# Minibinder designs against a bacterial EAL domain-containing protein

Target, an EAL domain-containing protein: MLVKKACEYFKGKDIDFNLNLTLEDIKDQYTMDFIVNAMEKTNTAKQITFEIVESEGIESFTEVSNFIKKAKKLGCKIAIDDFGTRYSNFEYIIKLDVDYIKIDGSLIKNINTDNNLYLTVQTIVGFAKALKIKTVAEFVHNEEVLNCVKNLDIDYSQGFFIDEPKELA

Starting minibinder: MLMSVRIFAIENVTEQDLEDAKEFEEELEDEGFKVYLILEQSRDKNGRIRYGVPLWVDITEDDDLEEIVEEALRKYREFRRRKQ

In silico complex, binder last:
Amino acid sequence: MLVKKACEYFKGKDIDFNLNLTLEDIKDQYTMDFIVNAMEKTNTAKQITFEIVESEGIESFTEVSNFIKKAKKLGCKIAIDDFGTRYSNFEYIIKLDVDYIKIDGSLIKNINTDNNLYLTVQTIVGFAKALKIKTVAEFVHNEEVLNCVKNLDIDYSQGFFIDEPKELA
Amino acid sequence: MLMSVRIFAIENVTEQDLEDAKEFEEELEDEGFKVYLILEQSRDKNGRIRYGVPLWVDITEDDDLEEIVEEALRKYREFRRRKQ
Repeated sequence: MLVKKACEYFKGKDIDFNLNLTLEDIKDQYTMDFIVNAMEKTNTAKQITFEIVESEGIESFTEVSNFIKKAKKLGCKIAIDDFGTRYSNFEYIIKLDVDYIKIDGSLIKNINTDNNLYLTVQTIVGFAKALKIKTVAEFVHNEEVLNCVKNLDIDYSQGFFIDEPKELA
Repeated sequence: MLMSVRIFAIENVTEQDLEDAKEFEEELEDEGFKVYLILEQSRDKNGRIRYGVPLWVDITEDDDLEEIVEEALRKYREFRRRKQ
């Protein structure tokens, strides 16, 4: 199983890694127990960030909350992915005690030309800062978008090196 | 299950470092790696914003974890030697 191999391989190495968890994974007690045991045996929890999609966190709040509490006690980090693609979930974020919010690319890619997107992301970042949550901007594909991300004091960016499409080339 | 592994980070990035990082990303993509660059912000001692550019490699259940990670690191070391 990939998690066990990863924990054994990365034990004692200065290498961080992220694991994407589905709701199916989190609801399966056998899978969760396996992951926890693998991390404990190798002392690798501090090298791991678990990524959970926002919509899945809402559907099974109790299961997700219980997992997050256990994982953070072991030293893991937690990221909420695809944030901002649905109606506001700020109440759930407060209760889940996450470390990162990954702001969906649909809010970021045109942020330089759409004031409503800019204000939306500004609100998300202000909320995250109040809770000491780090922010990640996805689909930062050109310099103009990057400048907006910098002005909003977002902590991390993804997609910086995507070339602009050539129209009518 | 998808795993992403952080291979390296270039801190205090210059224009040449960005060009090198993009070239390396393209080399790995041409060889079939699933890679992407993440821009990371930091502040130096004077409060100036500096960017780091770590390379992340995606690995799935069907992949050989050790082979992929070790090969990516080996190719990075070779790439850096060519740029010296």

All structures and outcomes here are computed by a prediction model, not measured.

## M3I, R6K, W56Y

In the binder's first strand, Met3 lies against target Leu2, Ala6, Phe17 and Leu19, and Arg6 pairs its backbone with target Asp16. Third-strand Trp56 rests on target Asn18.

The variant is predicted to behave as an improved binder and becomes the incumbent, the best design so far. Ile3 keeps all but the Ala6 contact, Lys6 keeps the pairing, and Tyr56 only grazes Asn18. Isoleucine's β-branching may suit this strand, though no replacement is tested alone.

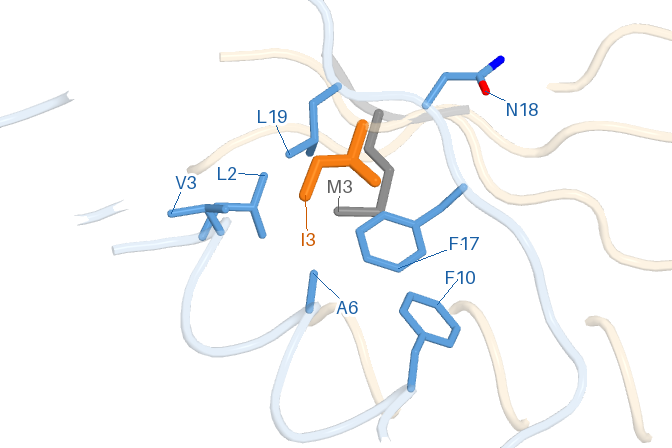
M3I near target Leu2, Ala6, Phe17 and Leu19, with the old side chain gray, the new one orange and target residues blue. In every panel, a dashed line is a polar contact in that particular model; the text goes by what most predictions agree on, which may be fewer bonds.

## E26R, E40K, Q41I

Glu26, in the binder's first helix, has no lasting target contact. In the second strand, Glu40 brushes target Ser157, and Gln41 skims target Ile154, Asp155 and Tyr156.

Against the target, this variant is predicted to outperform the incumbent, and it takes over. Lys40 lies on Tyr156 and Ile41 hydrogen-bonds to Asp155 backbone to backbone, while Arg26 stays free. Firmer strand pairing and less negative charge near the target's aspartates may both help.

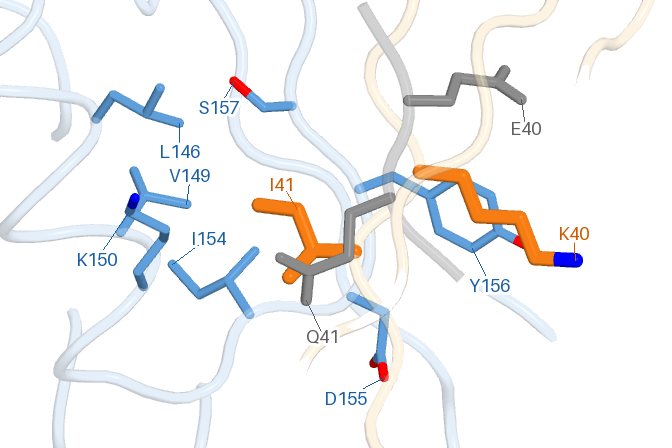
Q41I and E40K beside target Lys150, Asp155, Tyr156 and Ser157.

## L39I, K40Y

The binder's Leu39 contacts target Leu146 and pairs with the Ser157 backbone, while Lys40 rests on target Tyr156.

These replacements weaken predicted affinity and are dropped. Tyr40 still meets Tyr156, but Ile39 shifts to target Ile162 and loses the pairing. Binder residues 36, 38 and 51 also lose contacts, suggesting that the second strand has slipped.

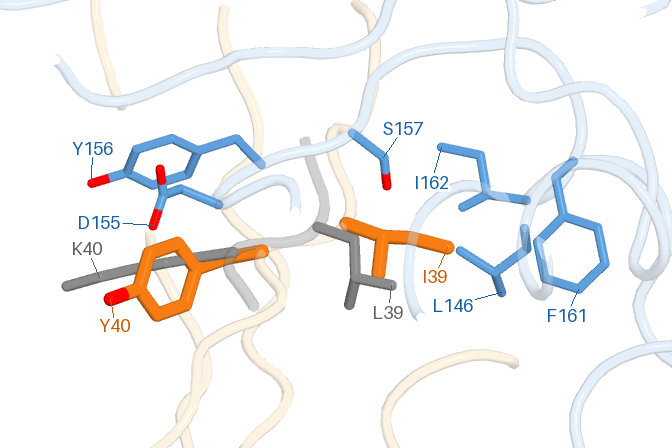
L39I and K40Y with target Leu146, Tyr156, Ser157 and Ile162.

## I38V, I59V

The binder's second-strand Ile38 sits against target Tyr156 and Gln158, and third-strand Ile59 against target Leu2.

The variant gains predicted affinity and becomes the incumbent. Val38 keeps both partners, while Val59 scarcely reaches Leu2. Binder Leu65 trades target Leu2 and Tyr9 for Lys5, so the smaller side chains may let the second helix settle differently.

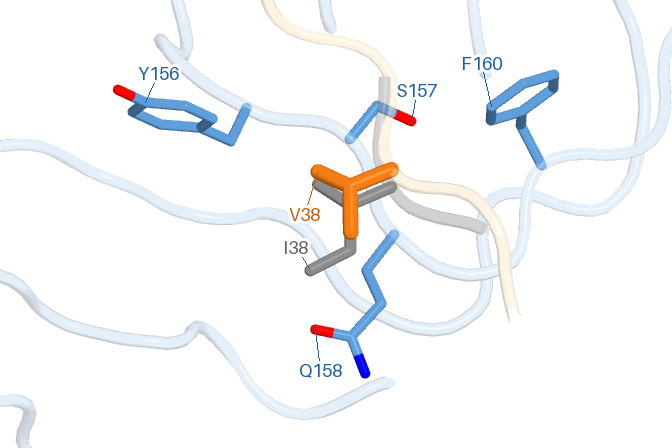
I38V beside target Tyr156 and Gln158.

## L2I, L18I, R50V

The binder's Leu2 meets target Asn20 through both backbone pairing and packing. First-helix Leu18 touches target Phe160, and third-strand Arg50 has no regular partner.

The predicted outcome for binding is essentially no change, and the incumbent stays. Ile2 keeps only the pairing, Ile18 still touches Phe160, and Val50 remains off the target. The side-chain contact with Asn20 appears dispensable.

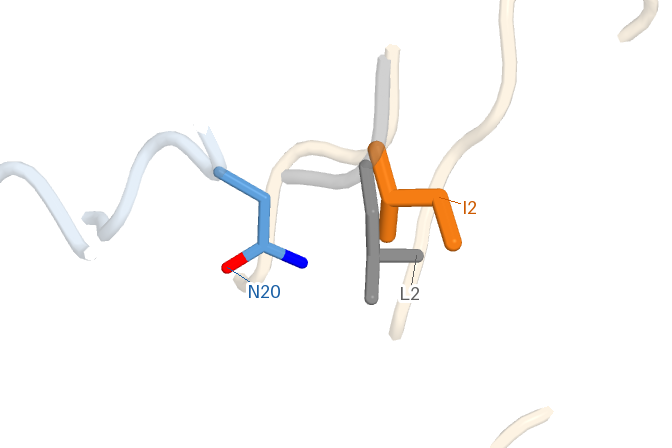
L2I next to target Asn20.

## M1W, R43F

The binder's terminal Met1 touches target Val3, and second-strand Arg43 forms a salt bridge with target Asp153.

Binding drops sharply, per the model, and the design is discarded. Trp1 spreads over target Val3, Leu21, Asp25, Thr31 and Ile35, while Phe43 lies against Asp153. The extra contact may not repay replacing the aspartate's charged partner with a nonpolar ring, or tryptophan may itself fit poorly.

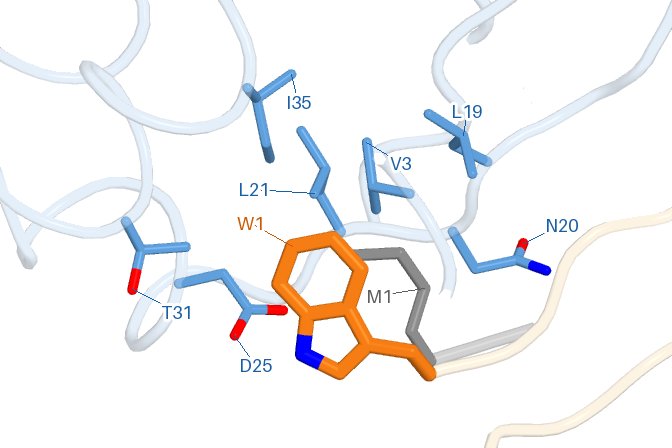
M1W among target Val3, Leu21, Asp25, Thr31 and Ile35.

## K40R, I41Y, E70Y

The binder's Lys40 contacts target Tyr156, and Ile41 pairs with target Asp155. Second-helix Glu70 lies against target Tyr9 and hydrogen-bonds to it.

The variant is predicted to behave as a badly compromised binder and is set aside. Tyr41 reaches target Leu146, Val149, Lys150, Tyr156 and Ser157, and bonds to the Ile154 backbone instead of Asp155. Arg40 leaves Tyr156, and Tyr70 hardly meets Tyr9. The bulky ring at 41 may disturb the strand pairing.

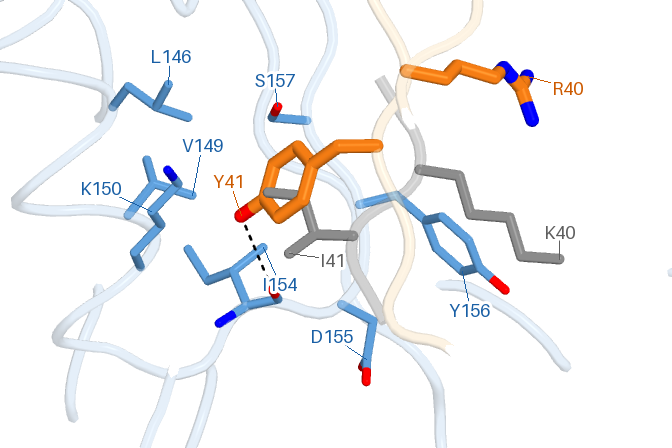
I41Y and K40R with target Leu146, Lys150, Ile154, Asp155 and Tyr156.

## L2I, E11D, L18I

The binder's Leu2 pairs with and leans on target Asn20, and Leu18 touches target Phe160. First-strand Glu11 makes no consistent contact.

This variant is predicted to perform better than the incumbent and succeeds it. Ile2 keeps the pairing, while neither Asp11 nor Ile18 holds a target contact. L2I and L18I are neutral alongside R50V, which points tentatively to E11D, but the contacts do not explain the gain.

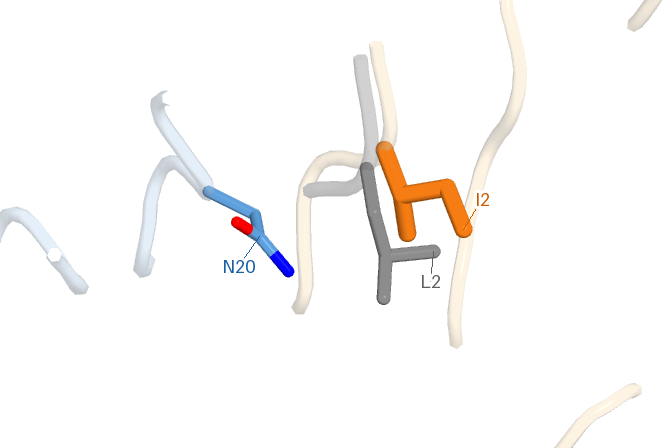
L2I beside target Asn20.

## I3Q, V5I, Y56T

The binder's Ile3 nestles among target Leu2, Phe17 and Leu19, Val5 meets target Phe10, and Tyr56 grazes target Asn18.

These replacements greatly weaken predicted affinity and are rejected. The model cannot place the binder reliably, so the new contacts are unknown. Polar glutamine in a hydrophobic patch is a plausible cause, though the other replacements may contribute.

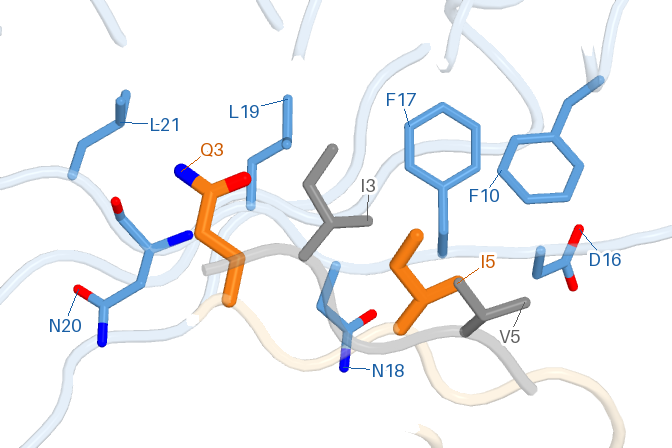
I3Q and V5I, overlaid on the earlier design's pose, near target Phe10, Phe17 and Leu19.

## Y56W, V59I

These replacements restore two starting residues in the binder's third strand, where Tyr56 only just reaches target Asn18 and Val59 target Leu2.

The variant loses much predicted affinity and is dropped. Trp56 presses on target Phe17 and Asn18, while Ile59 stays marginal. Binder Leu39 loses target Phe160, and Leu65 moves from target Lys5 to Leu2. Extra bulk may displace neighboring contacts, consistent with the earlier gains when these positions shrink.

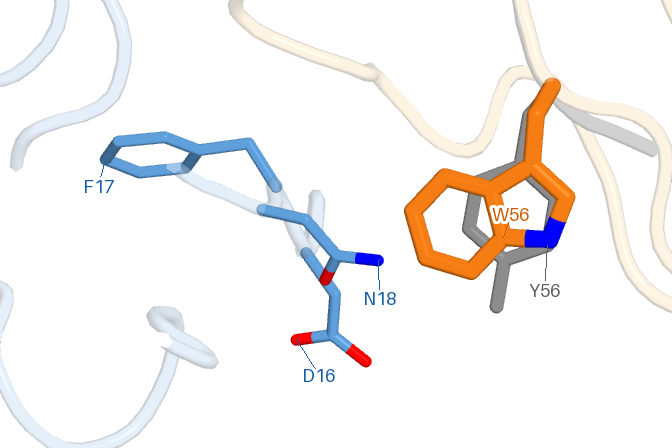
Y56W near target Phe17 and Asn18.

## S4E, R26E

The binder's Ser4 pairs its backbone with target Asn18, while Arg26 has no stable partner.

The predicted outcome for binding is a decline, so the incumbent stands. Glu4 keeps the pairing and adds hydrogen bonds to target Asn18 and Asn20, but approaches target Glu51. Glu26 stays out of contact. Repulsion from Glu51, or the more negative binder overall, may outweigh the new bonds.

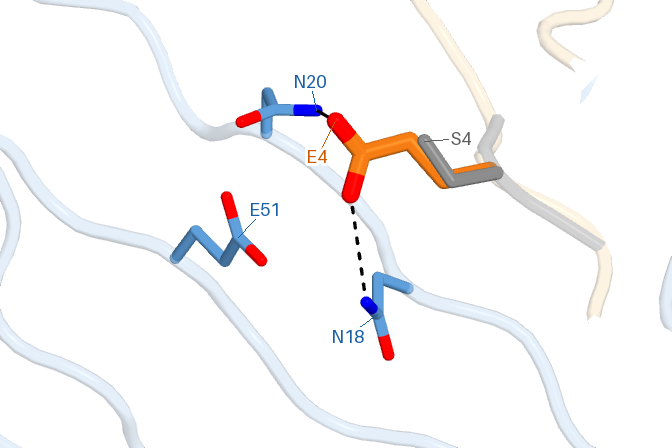
S4E with target Asn18, Asn20 and Glu51.

## S4Y, V38A, L65F

The binder's Ser4 pairs with target Asn18, and Val38 contacts target Tyr156 and Gln158. Second-helix Leu65 fits against target Lys5, Ala6 and Phe10.

Binding falls steeply, per the model, and the design is discarded. No dependable arrangement of the complex emerges. The aromatic rings could crowd the interface and alanine could leave a gap, but their effects cannot be separated.

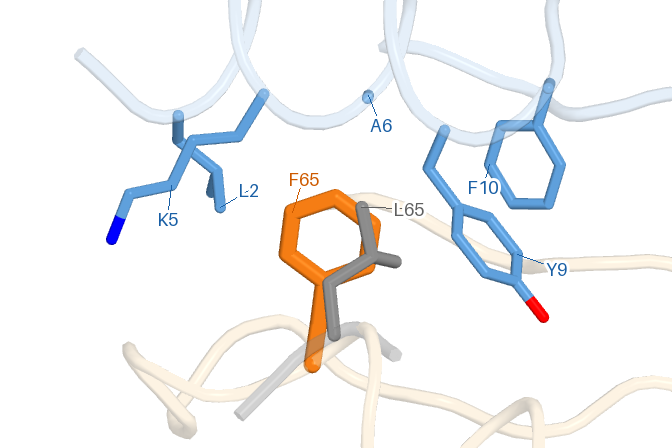
L65F by target Lys5, Ala6 and Phe10.

## L39G, L73M

The binder's Leu39 contacts target Leu146 and Phe160 and pairs with Ser157. Second-helix Leu73 brushes target Ile15.

The variant is predicted to behave as a much poorer binder and is not kept. Met73 settles onto Ile15, while Gly39 retains the pairing but loses both hydrophobic contacts. Binder Val38 also leaves target Tyr156, and Glu70 loses packing on target Tyr9. Backbone bonding alone seems insufficient at 39, and glycine may loosen the strand.

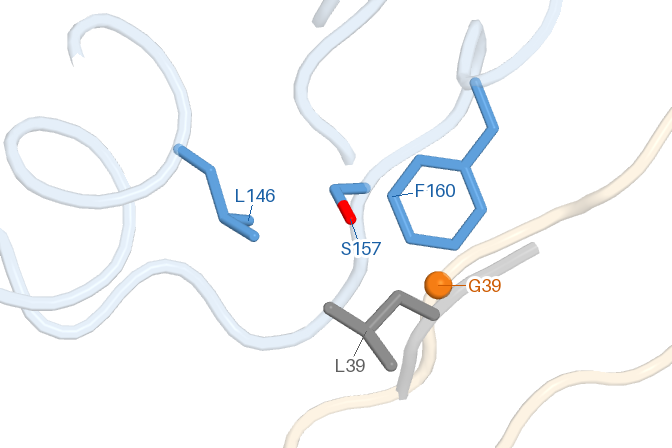
L39G with target Leu146, Ser157 and Phe160.

## D17E, V38I, R50V

The binder's first-helix Asp17 and third-strand Arg50 lack lasting target contacts, while Val38 meets target Tyr156 and Gln158.

This variant is predicted to perform on par with the incumbent, which remains. Ile38 has the same partners, and Glu17 and Val50 gain none. Either branched residue seems acceptable at 38, hinting that I59V matters more in the earlier I38V, I59V design.

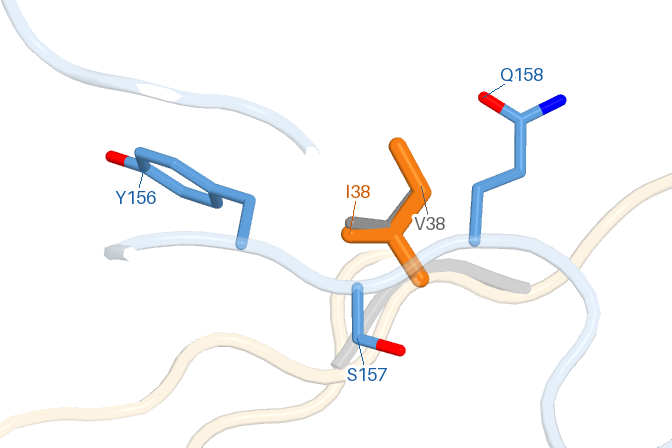
V38I beside target Tyr156 and Gln158.

## L39A, Y51W

The binder's Leu39 touches target Leu146 and Phe160 while pairing with Ser157. Third-strand Tyr51 lies along target Lys150 and hydrogen-bonds to it.

These replacements severely weaken predicted affinity and are rejected. The binder's position becomes uncertain. Alanine probably cannot fill leucine's space, and tryptophan removes the hydroxyl available to Lys150. Isoleucine, glycine and alanine at 39 all accompany declines, though always with another replacement.

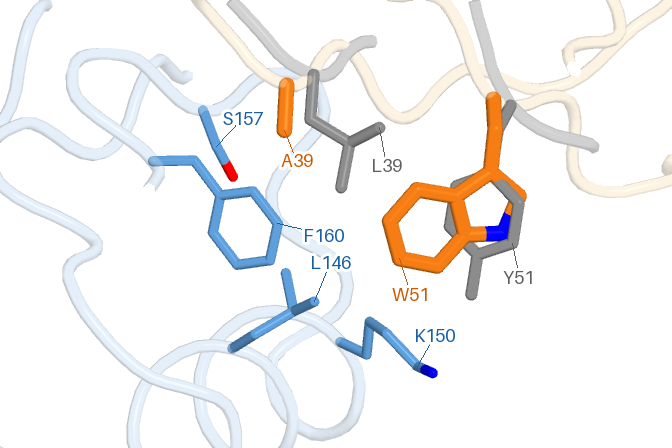
L39A and Y51W with target Leu146, Lys150, Ser157 and Phe160.

## I41M, V69H, L73Q

The binder's Ile41 contacts target Lys150 and pairs with Asp155. In the second helix, Val69 rests on target Tyr9 and Phe10, and Leu73 skims target Ile15.

The variant loses a great deal of predicted affinity and is dropped. Met41 keeps only the pairing, His69 adds a hydrogen bond to Tyr9, and Gln73 leaves Ile15. Binder Lys6 loses its backbone bond and salt bridge to target Asp16. Polar residues on this helix face may unsettle the adjoining strand.

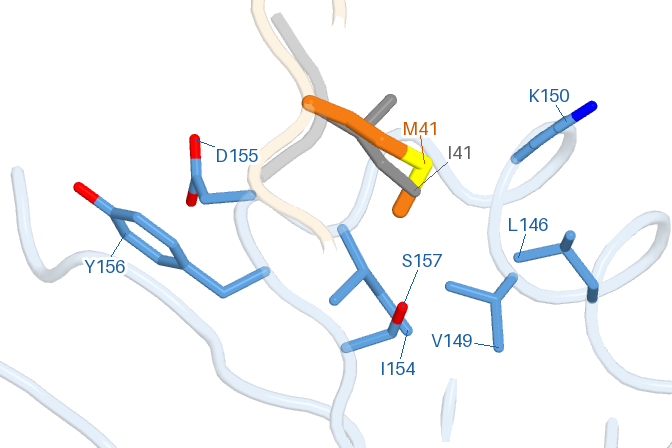
I41M near target Lys150 and Asp155.

## R50V, P54Q

Neither Arg50 nor Pro54, both in the binder's third strand, holds a target contact.

The predicted outcome for binding is an improvement, and this design becomes the incumbent. Val50 remains off the target, Gln54 just reaches target Tyr156, and binder Leu39 loses target Phe160. These contacts explain little. Since earlier designs with R50V are neutral, removing proline may matter more, perhaps by regularizing the strand.

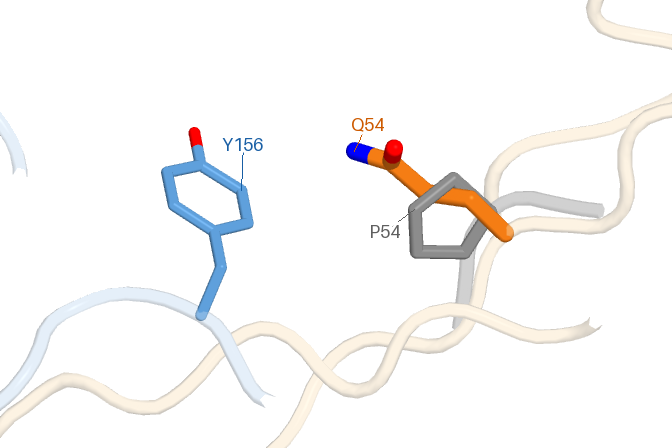
P54Q near target Tyr156.

## The final design

This last incumbent is the best overall and is predicted to bind far better than the start, with a confidently modelled interface. It carries L2I, M3I, R6K, E11D, L18I, E26R, I38V, E40K, Q41I, R50V, P54Q, W56Y and I59V.

Final sequence: MIISVKIFAIDNVTEQDIEDAKEFERELEDEGFKVYLVLKISRDKNGRIVYGVQLYVDVTEDDDLEEIVEEALRKYREFRRRKQ

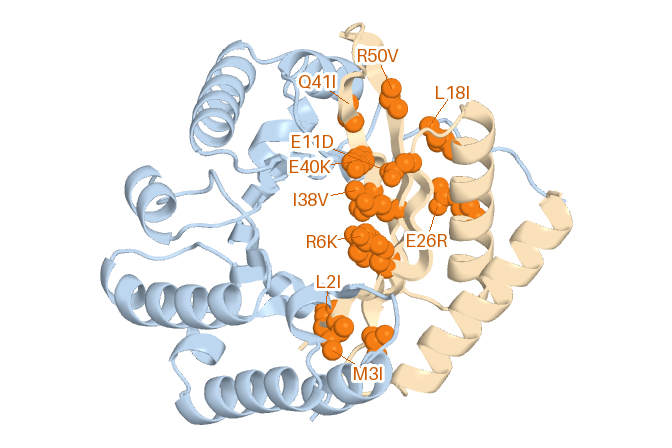
The final complex, with the target pale blue, the binder pale orange and side chains that differ from the start as orange spheres.

## What the target wants

The predictions favor backbone pairing at two sites: binder positions 2, 4 and 6 with target Asn20, Asn18 and Asp16, and binder 39 and 41 with target Ser157 and Asp155. Aliphatic side chains fill in around them: binder Ile3 against Phe17 and Leu19, Leu39 against Leu146, Ile41 against Lys150, valine or isoleucine at 38 against Tyr156 and Gln158, and Val5, Leu65 and Val69 against the target's first helix.

Among polar contacts, the favored designs keep binder Lys6 and Arg43 opposite target Asp16 and Asp153, Lys40 on Tyr156, Tyr51 on Lys150 and Glu70 on Tyr9.

With the caveat that replacements are tested in groups, the predictions disfavor losing leucine at binder position 39, polar residues at 3 and 69, an acid at 4, and added bulk at 1, 41, 56 and 65. Extra contacts tend not to pay when existing strand pairing, packing or salt bridges are lost.